# Mutating a minibinder against a Naegleria nucleoplasmin-like protein

The target was a nucleoplasmin-like domain-containing protein from Naegleria.

Target sequence: MSTQLHLFVKELPASEEDPAKIFIKSLNSTSSEFELVFEDSTGEVDKELVLDLPLPSIARAHKIELKLVLPEVGFEKVFTFNLTDDGVYVLLDGTEGLKYKQQKTSF

Starting minibinder sequence: SIREIIEIVELIIRSERRILQILTEMAEQGVGPEEARRLFRRVPFLMRYVRRLRRRLEREIREAQQ

Structure prediction before any mutation:
């Protein structure tokens, strides 16, 4: 069973030498490792990514870890959110530093 | 929140250190013209980023004082 993560990425600081990267780790993956899902070297992206993620049939742990790596400004952070069968919308907006939001409807 | 203010300040500090690192590298290493162009374009980007961070910091401080 799977559900959708809608990941909105806007103007994350990046360069060709130090690209912005986003990794996802799912609790229900047979691998418990972060997997790269987005990379940008321009700093000018404004785009939506749609990722199909496994949704466990047993409700104990629906957590996703999103690791944001911004080497251009020497920053790294892990965000945690709950995944539901309705999907989830996540915003990573670098326009005014770093803004993170998650919600059940589109942005 | 105070945590958001701390994070903004950390991003400002890291970005300004990155600017200094880039300018120092250009001054000390005698980089080639293509490398110099790449490094020099990064400085204006980081300067704009810091300006946006400082404006956001001012808003967050004003809101925290209320």
């Amino acid at each position: 069973m799977s559900t959708q993560l809608h990941l909105f990425v806007k103007e994350l600081p990046a360069s060709e030498e130090d690209p912005a990267k986003i990794f996802i780790k799912s609790l229900n993956s047979t691998s418990s490792e972060f997997e790269l899902v987005f990379e940008d070297s321009t700093g000018e992206v404004d785009k939506e990514l749609v990722l199909d993620l496994p949704l466990p049939s047993i409700a104990r742990a629906h957590k996703i870890e999103l690791k944001l790596v911004l080497p251009e400004v020497g920053f790294e952070k892990v965000f945690t959110f709950n995944l539901t069968d309705d999907g989830v919308y996540v915003l990573l907006d670098g326009t005014e530093g770093l803004k993170y939001k998650q919600q059940k409807t589109s942005f | 929140s105070i945590r958001e203010i701390i994070e903004i300040v950390e991003l400002i500090i890291r970005s300004e250190r990155r600017i200094l690192q880039i300018l120092t590298e250009m001054a000390e290493q005698g980089v080639g013209p293509e490398e110099a162009r790449r490094l020099f374009r990064r400085v204006p980007f980081l300067m704009r980023y810091v300006r946006r961070l400082r404006r956001r910091l001012e808003r967050e401080i004003r809101e925290a004082q209320q």

Every structure and every change in binding described here was a computational estimate, not a measurement.

## 1. Tyr49Asn

Tyr49Asn left the design a stronger predicted binder. The starting design had no reliable placement on the target, whereas this candidate settled with Asn49, on helix 2, against target Pro13. With no earlier pose to compare, the reason remained unclear. The candidate became the baseline.

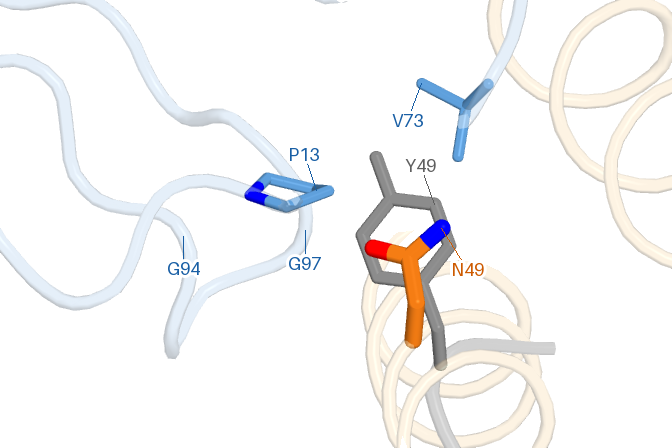
Tyr49Asn, with the old side chain in gray, the new one in orange, and target Pro13, Val73, Gly94 and Gly97 in blue. Here and below, any dashes link polar atoms that lie close in one sampled model; a bond that most other predictions lack is treated as absent in the text.

## 2. Arg42Glu/Leu53Val

For the Arg42Glu/Leu53Val candidate, the computed strength of binding shrank sharply. On helix 2, Arg42 had hydrogen-bonded to target Ser15 and formed salt bridges with target Glu17, Asp18 and Glu72, while Leu53 had rested on target Gly97. The candidate could not be placed reliably. The acidic cluster probably repelled glutamate, although the shorter valine may also have mattered. The baseline stayed.

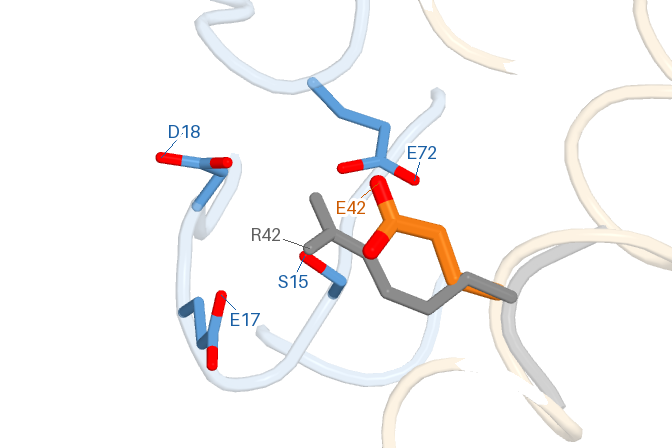
Arg42Glu, overlaid on the baseline pose beside target Ser15, Glu17, Asp18 and Glu72.

## 3. Arg18Tyr/Arg42Leu

What Arg18Tyr/Arg42Leu produced was much weaker predicted binding. Arg18, on helix 1, had paired with target Asp18 and hydrogen-bonded to the backbone of target Pro71. Replacing it along with Arg42 withdrew two positive charges from the same acidic region, a plausible reason why no convincing pose remained. Neither mutation was kept.

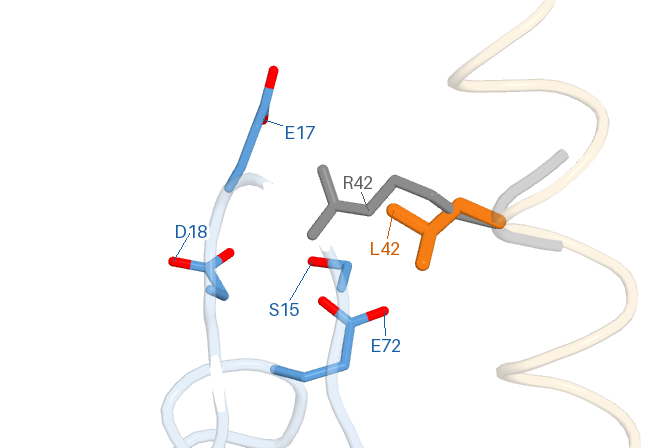
Arg42Leu, superimposed on the baseline pose near target Ser15, Glu17, Asp18 and Glu72.

## 4. Arg48Ser/Arg52Gln

When Arg48Ser/Arg52Gln was set against the baseline, the advantage in modelled binding went to the baseline by a wide margin. Binder Arg48 had formed salt bridges with target Glu11 and Glu44 and a hydrogen bond to the Gly43 backbone. Its helix 2 neighbor Arg52 had also paired with target Glu11 and lain against Thr95. Shorter, neutral side chains presumably served this second acidic patch poorly. The candidate lacked a dependable pose and was dropped.

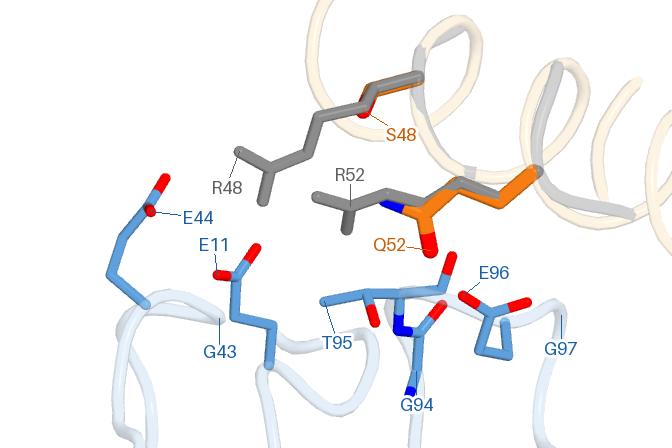
Arg48Ser/Arg52Gln, overlaid on the baseline pose near target Glu11, Gly43, Glu44 and Thr95.

## 5. Arg14Leu/Glu25Arg

In this binder, Arg14Leu/Glu25Arg boosted predicted binding. On helix 1, Arg14 had hydrogen-bonded to the backbone of target Gly74, whereas Leu14 merely grazed target Val73, Gly74 and Phe75. Binder position 25 made no lasting contact before or after, and Asn49 eased away from target Pro13. Leucine may have suited its nonpolar surroundings, but neither mutation could be credited alone. Both entered the baseline.

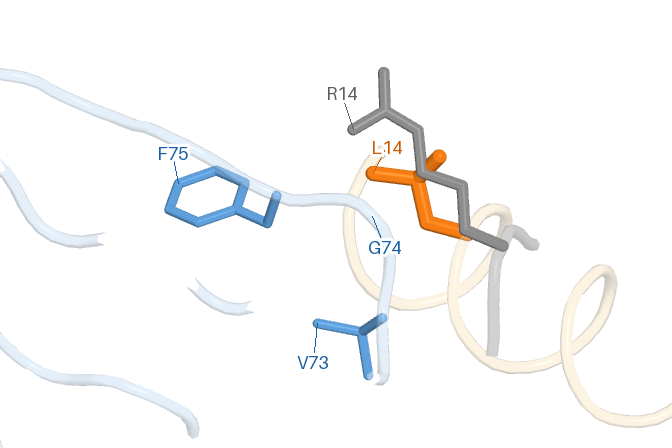
Arg14Leu beside target Val73, Gly74 and Phe75.

## 6. Leu46Arg/Arg56Met

The binding prediction for Leu46Arg/Arg56Met was a large loss. On helix 2, Leu46 had leaned on target Glu72, and Arg56 had hydrogen-bonded to the backbone of target Gly97 and Leu98. A methionine side chain cannot donate such bonds, and the new arginine may have fitted poorly despite the nearby acid. No trustworthy pose emerged, and the baseline stood.

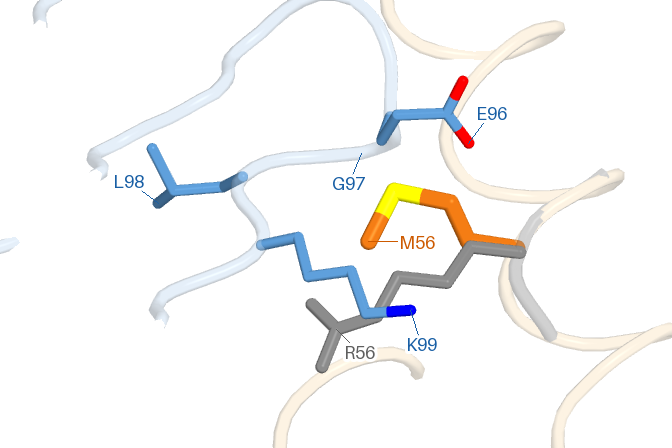
Arg56Met, laid onto the baseline pose near target Glu96, Gly97, Leu98 and Lys99.

## 7. Leu11Pro

Leu11Pro left the design a far weaker binder in the prediction. Leu11 had made hydrophobic contact with target Phe75 and Leu98, and the candidate had no settled placement. Proline lacks the backbone hydrogen needed for helical hydrogen bonding, so it probably distorted helix 1 as well as removing that contact. It was discarded.

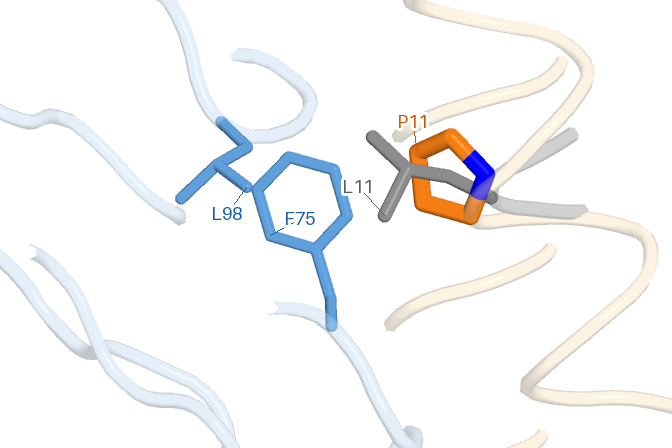
Leu11Pro, overlaid on the baseline pose beside target Phe75 and Leu98.

## 8. Leu14Gln

For the Leu14Gln candidate, the expected strength of binding fell steeply. Gln14 pressed on target Phe75, which leucine had only brushed, but the binder shifted. Binder Arg41 gained salt bridges to target Asp18 and Glu72, and binder Phe45 met that same Glu72. Meanwhile, binder Glu7 lost target Lys77 and binder Leu11 lost target Leu98. The new contacts apparently could not make up for those lost along helix 1, so Leu14 stayed.

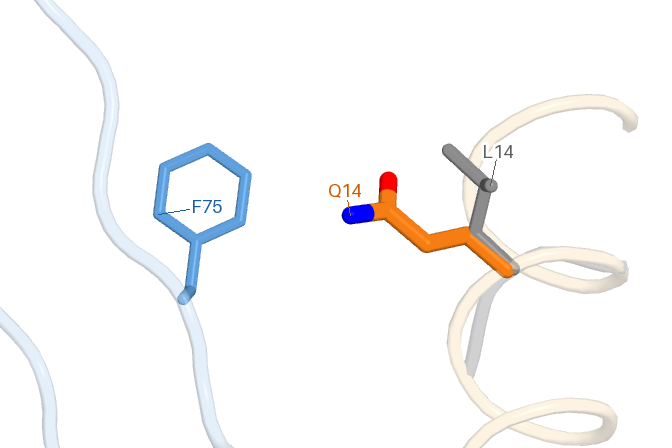
Leu14Gln beside target Phe75, with the baseline binder laid onto the candidate's pose.

## 9. Arg48Lys

Arg48Lys produced weaker computed binding. Arg48 had hydrogen-bonded to the backbone of target Gly43, whereas lysine found no consistent partner. Elsewhere, binder Glu7 stopped packing against target Lys77, and binder Arg18 lost its bonds to the backbone of target Pro71 and Glu72. Positive charge alone seemed insufficient here, perhaps because arginine reaches farther and offers more hydrogen bond donors. Arg48 was retained.

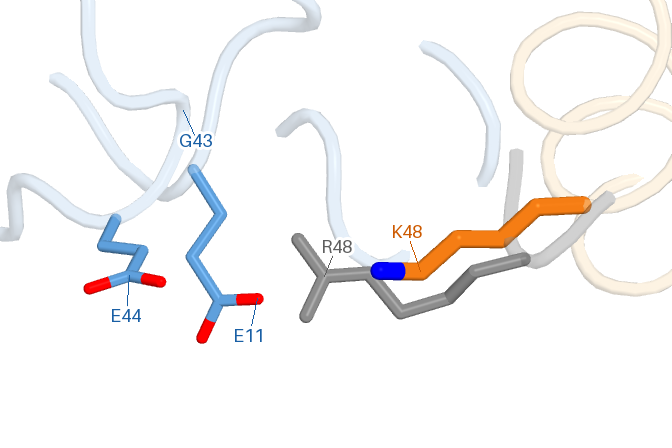
Arg48Lys near target Glu11, Gly43 and Glu44.

## 10. Arg3Glu/Pro44Leu

Between Arg3Glu/Pro44Leu and the baseline, the predicted binding advantage went to the candidate. Neither position held a steady contact with the target before or after, although binder Arg18 gained a salt bridge to target Glu72. Removing a proline may have steadied helix 2, but its effect could not be separated from the charge reversal on helix 1. Both mutations were carried forward.

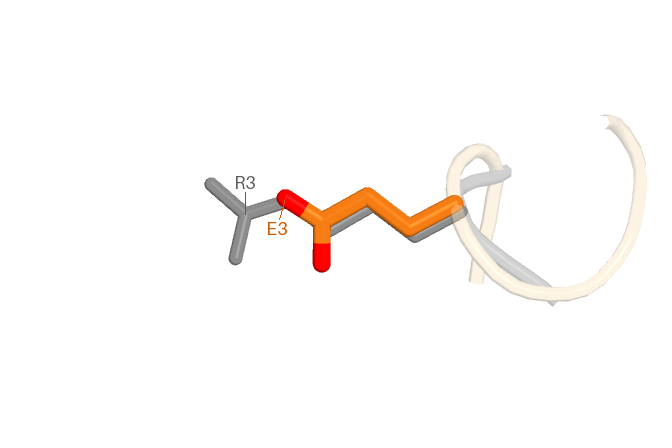
Arg3Glu, with no target residue close enough to be drawn.

## 11. Leu53His

In this binder, Leu53His greatly reduced modelled binding. Leu53 had lain against target Gly97, and with histidine the binder had no reliable pose. Glycine leaves the backbone exposed, and a branched nonpolar side chain may have covered that surface better than a polar ring. The baseline was unchanged.

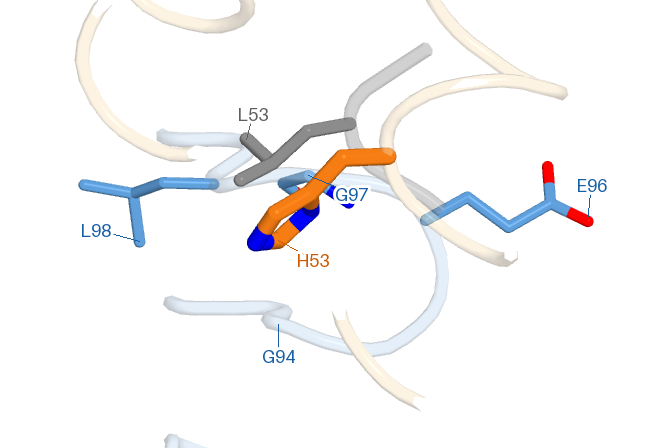
Leu53His near target Gly94, Glu96, Gly97 and Leu98.

## 12. Asn49Trp

The computed binding call for Asn49Trp was a gain. Asn49 had only skimmed target Pro13 and Val73, whereas tryptophan packed against target Pro13, Gly94 and Leu98. Binder Phe45 moved from target Glu44 to Pro13 and Gly43, binder Leu46 loosened from target Glu72, and binder Arg48 lost a salt bridge to target Glu11.

The broad indole ring probably helped by spanning separate parts of the target. Aromatic character alone was not a sufficient explanation, since tyrosine had fared worse than asparagine in the starting background. Trp49 joined the baseline.

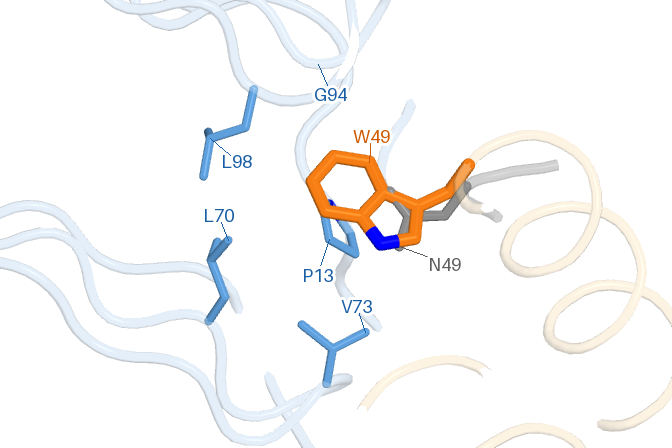
Asn49Trp among target Pro13, Leu70, Val73, Gly94 and Leu98.

## 13. Arg42Ile/Arg56Ile

Arg42Ile/Arg56Ile left the design a much weaker predicted binder, without a credible pose. Isoleucine could reproduce neither the salt bridges from Arg42 to target Glu17, Asp18 and Glu72 nor the hydrogen bonds from Arg56 to target Gly97 and Leu98. Either loss might have been responsible, and both arginines stayed.

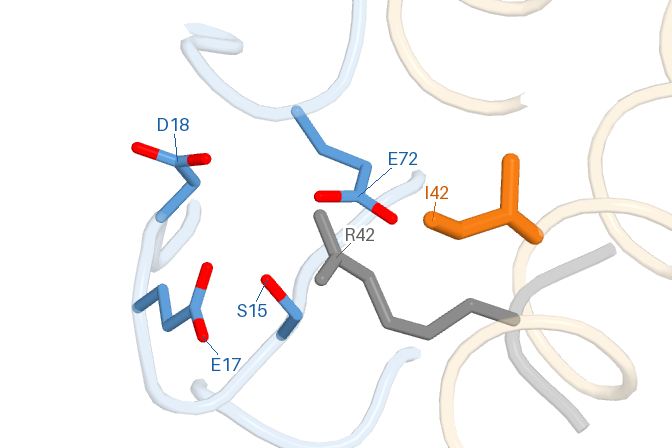
Arg42Ile, laid onto the baseline pose near target Ser15, Glu17, Asp18 and Glu72.

## 14. Arg56Glu

For the Arg56Glu candidate, modelled binding strength shrank greatly. Glu56 still hydrogen-bonded to the backbone of target Leu98, but gave up arginine's hydrogen bond and packing with target Gly97. Binder Arg59 also lost its salt bridge to target Glu96. This single mutation showed that position 56 mattered in its own right, probably because arginine can donate hydrogen bonds to backbone carbonyls. The baseline held.

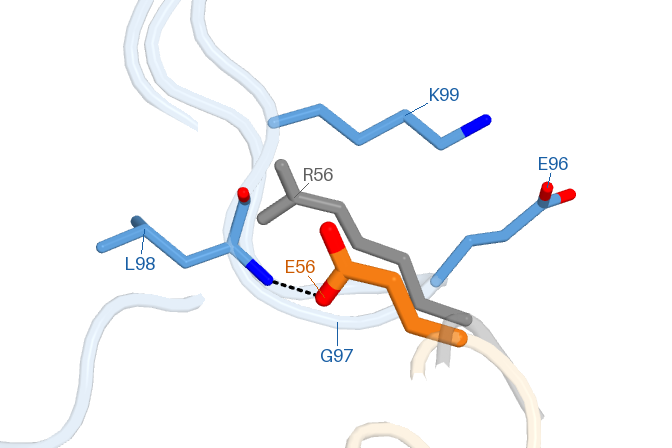
Arg56Glu beside target Glu96, Gly97, Leu98 and Lys99.

## 15. Glu7Asp/Leu46Phe

What Glu7Asp/Leu46Phe yielded was far weaker expected binding. On helix 1, the shorter Asp7 kept the salt bridge to target Lys77 but no longer reached target Phe75. Phe46 pressed on target Pro13, Glu72 and Val73, which leucine had scarcely met, and binder Leu14 settled onto target Val73. However, binder Arg18 lost its salt bridge to target Asp18 and its backbone bonds to Pro71 and Glu72. The added packing apparently did not repay those losses, and the pair was dropped.

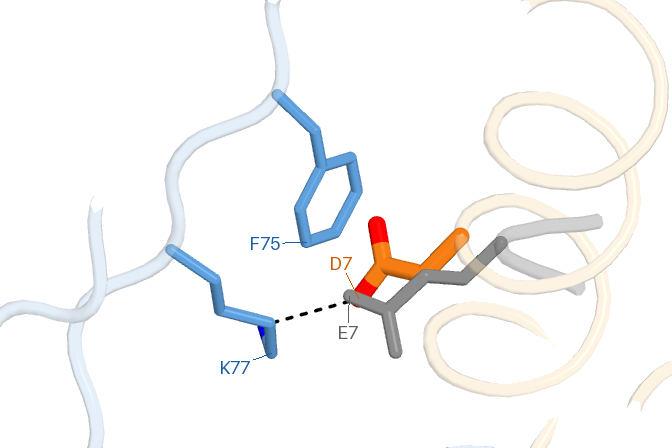
Glu7Asp beside target Phe75 and Lys77.

## 16. Glu7Arg/Glu16Leu

Comparing Glu7Arg/Glu16Leu with the baseline gave the baseline a large advantage in predicted binding. Arg7 hydrogen-bonded to the backbone of target Leu98, abandoning glutamate's contacts with target Phe75 and Lys77. Binder position 16 had no stable target contact in either form, and binder Arg38 gained a salt bridge to target Glu17. Losing the charge pair with Lys77 was a likely cause, though Glu16Leu could have contributed. Neither mutation was adopted.

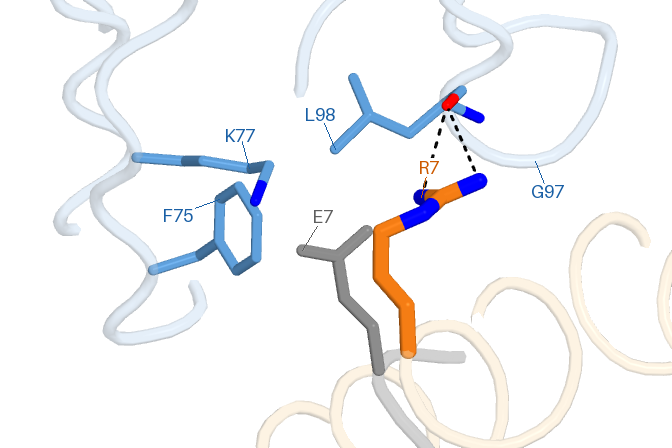
Glu7Arg near target Phe75, Lys77, Gly97 and Leu98.

## 17. Leu53Tyr

In this binder, Leu53Tyr reduced computed binding. Like leucine, tyrosine sat against target Gly97. Binder Arg38 gained a salt bridge to target Glu17, and binder Arg42 added packing against target Glu17 and Glu72. Yet binder Phe45 lost target Pro13 and Gly43, and binder Trp49 lost target Gly94. The ring may have fitted less neatly than leucine and unsettled its neighbors. Leu53 was kept.

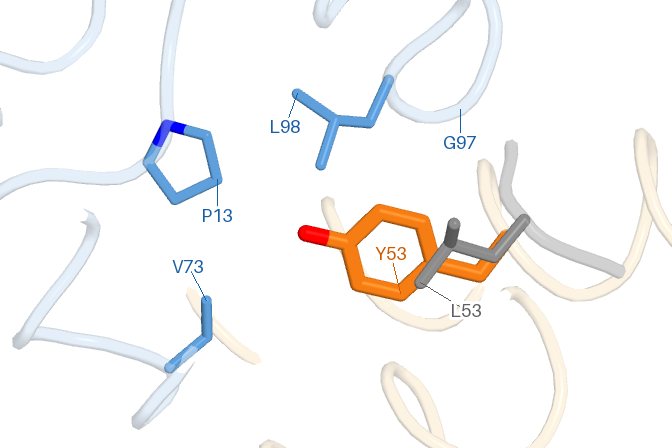
Leu53Tyr near target Pro13, Val73, Gly97 and Leu98.

## What this target wanted from a binder

The best design was candidate 12, which carried Arg3Glu/Arg14Leu/Glu25Arg/Pro44Leu/Tyr49Trp relative to the start. It had a confidently modelled interface and far better predicted binding than the starting design.

Final sequence: SIEEIIEIVELIILSERRILQILTRMAEQGVGPEEARRLFRRVLFLMRWVRRLRRRLEREIREAQQ

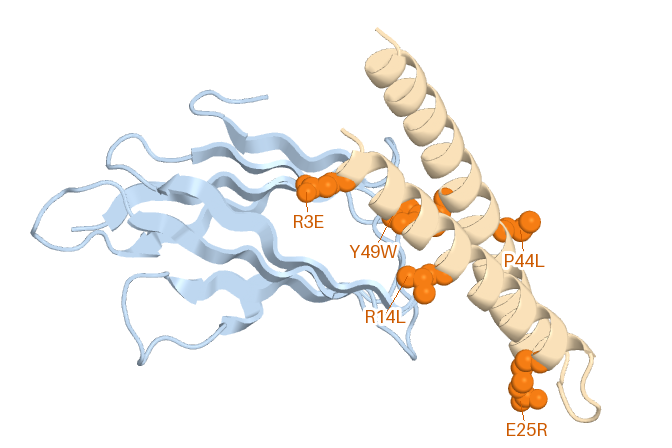
The whole final complex, with the target in pale blue, the binder in pale orange and side chains that differ from the start as orange spheres.

The predictions favored arginines facing the target's acidic loops. Binder Arg18 and Arg42 served the cluster of target Glu17, Asp18 and Glu72, while binder Arg52 paired with target Glu11 and binder Arg59 with target Glu96. Binder Arg56 held the backbone of target Gly97 and Leu98. Arginine was also preferred to lysine at binder position 48, though it was not among the final design's main contacts. The charges were reversed at binder Glu7, which met target Lys77 and was long enough to reach Phe75.

For packing, the predictions favored nonpolar side chains of particular shapes: binder Leu11 on target Phe75 and Leu98, binder Trp49 across target Pro13, Gly94 and Leu98, and binder Leu53 on target Gly97. Binder Phe45, never mutated, covered target Leu12, Pro13 and Gly43.

Single mutations argued against proline at binder position 11, glutamine at 14, histidine or tyrosine at 53, and glutamate at 56. Paired mutations suggested, less directly, keeping binder Glu7, Leu46 and the arginines at 18, 42 and 52. Several candidates gained contacts while losing predicted affinity, so a new contact was best judged alongside whatever it displaced.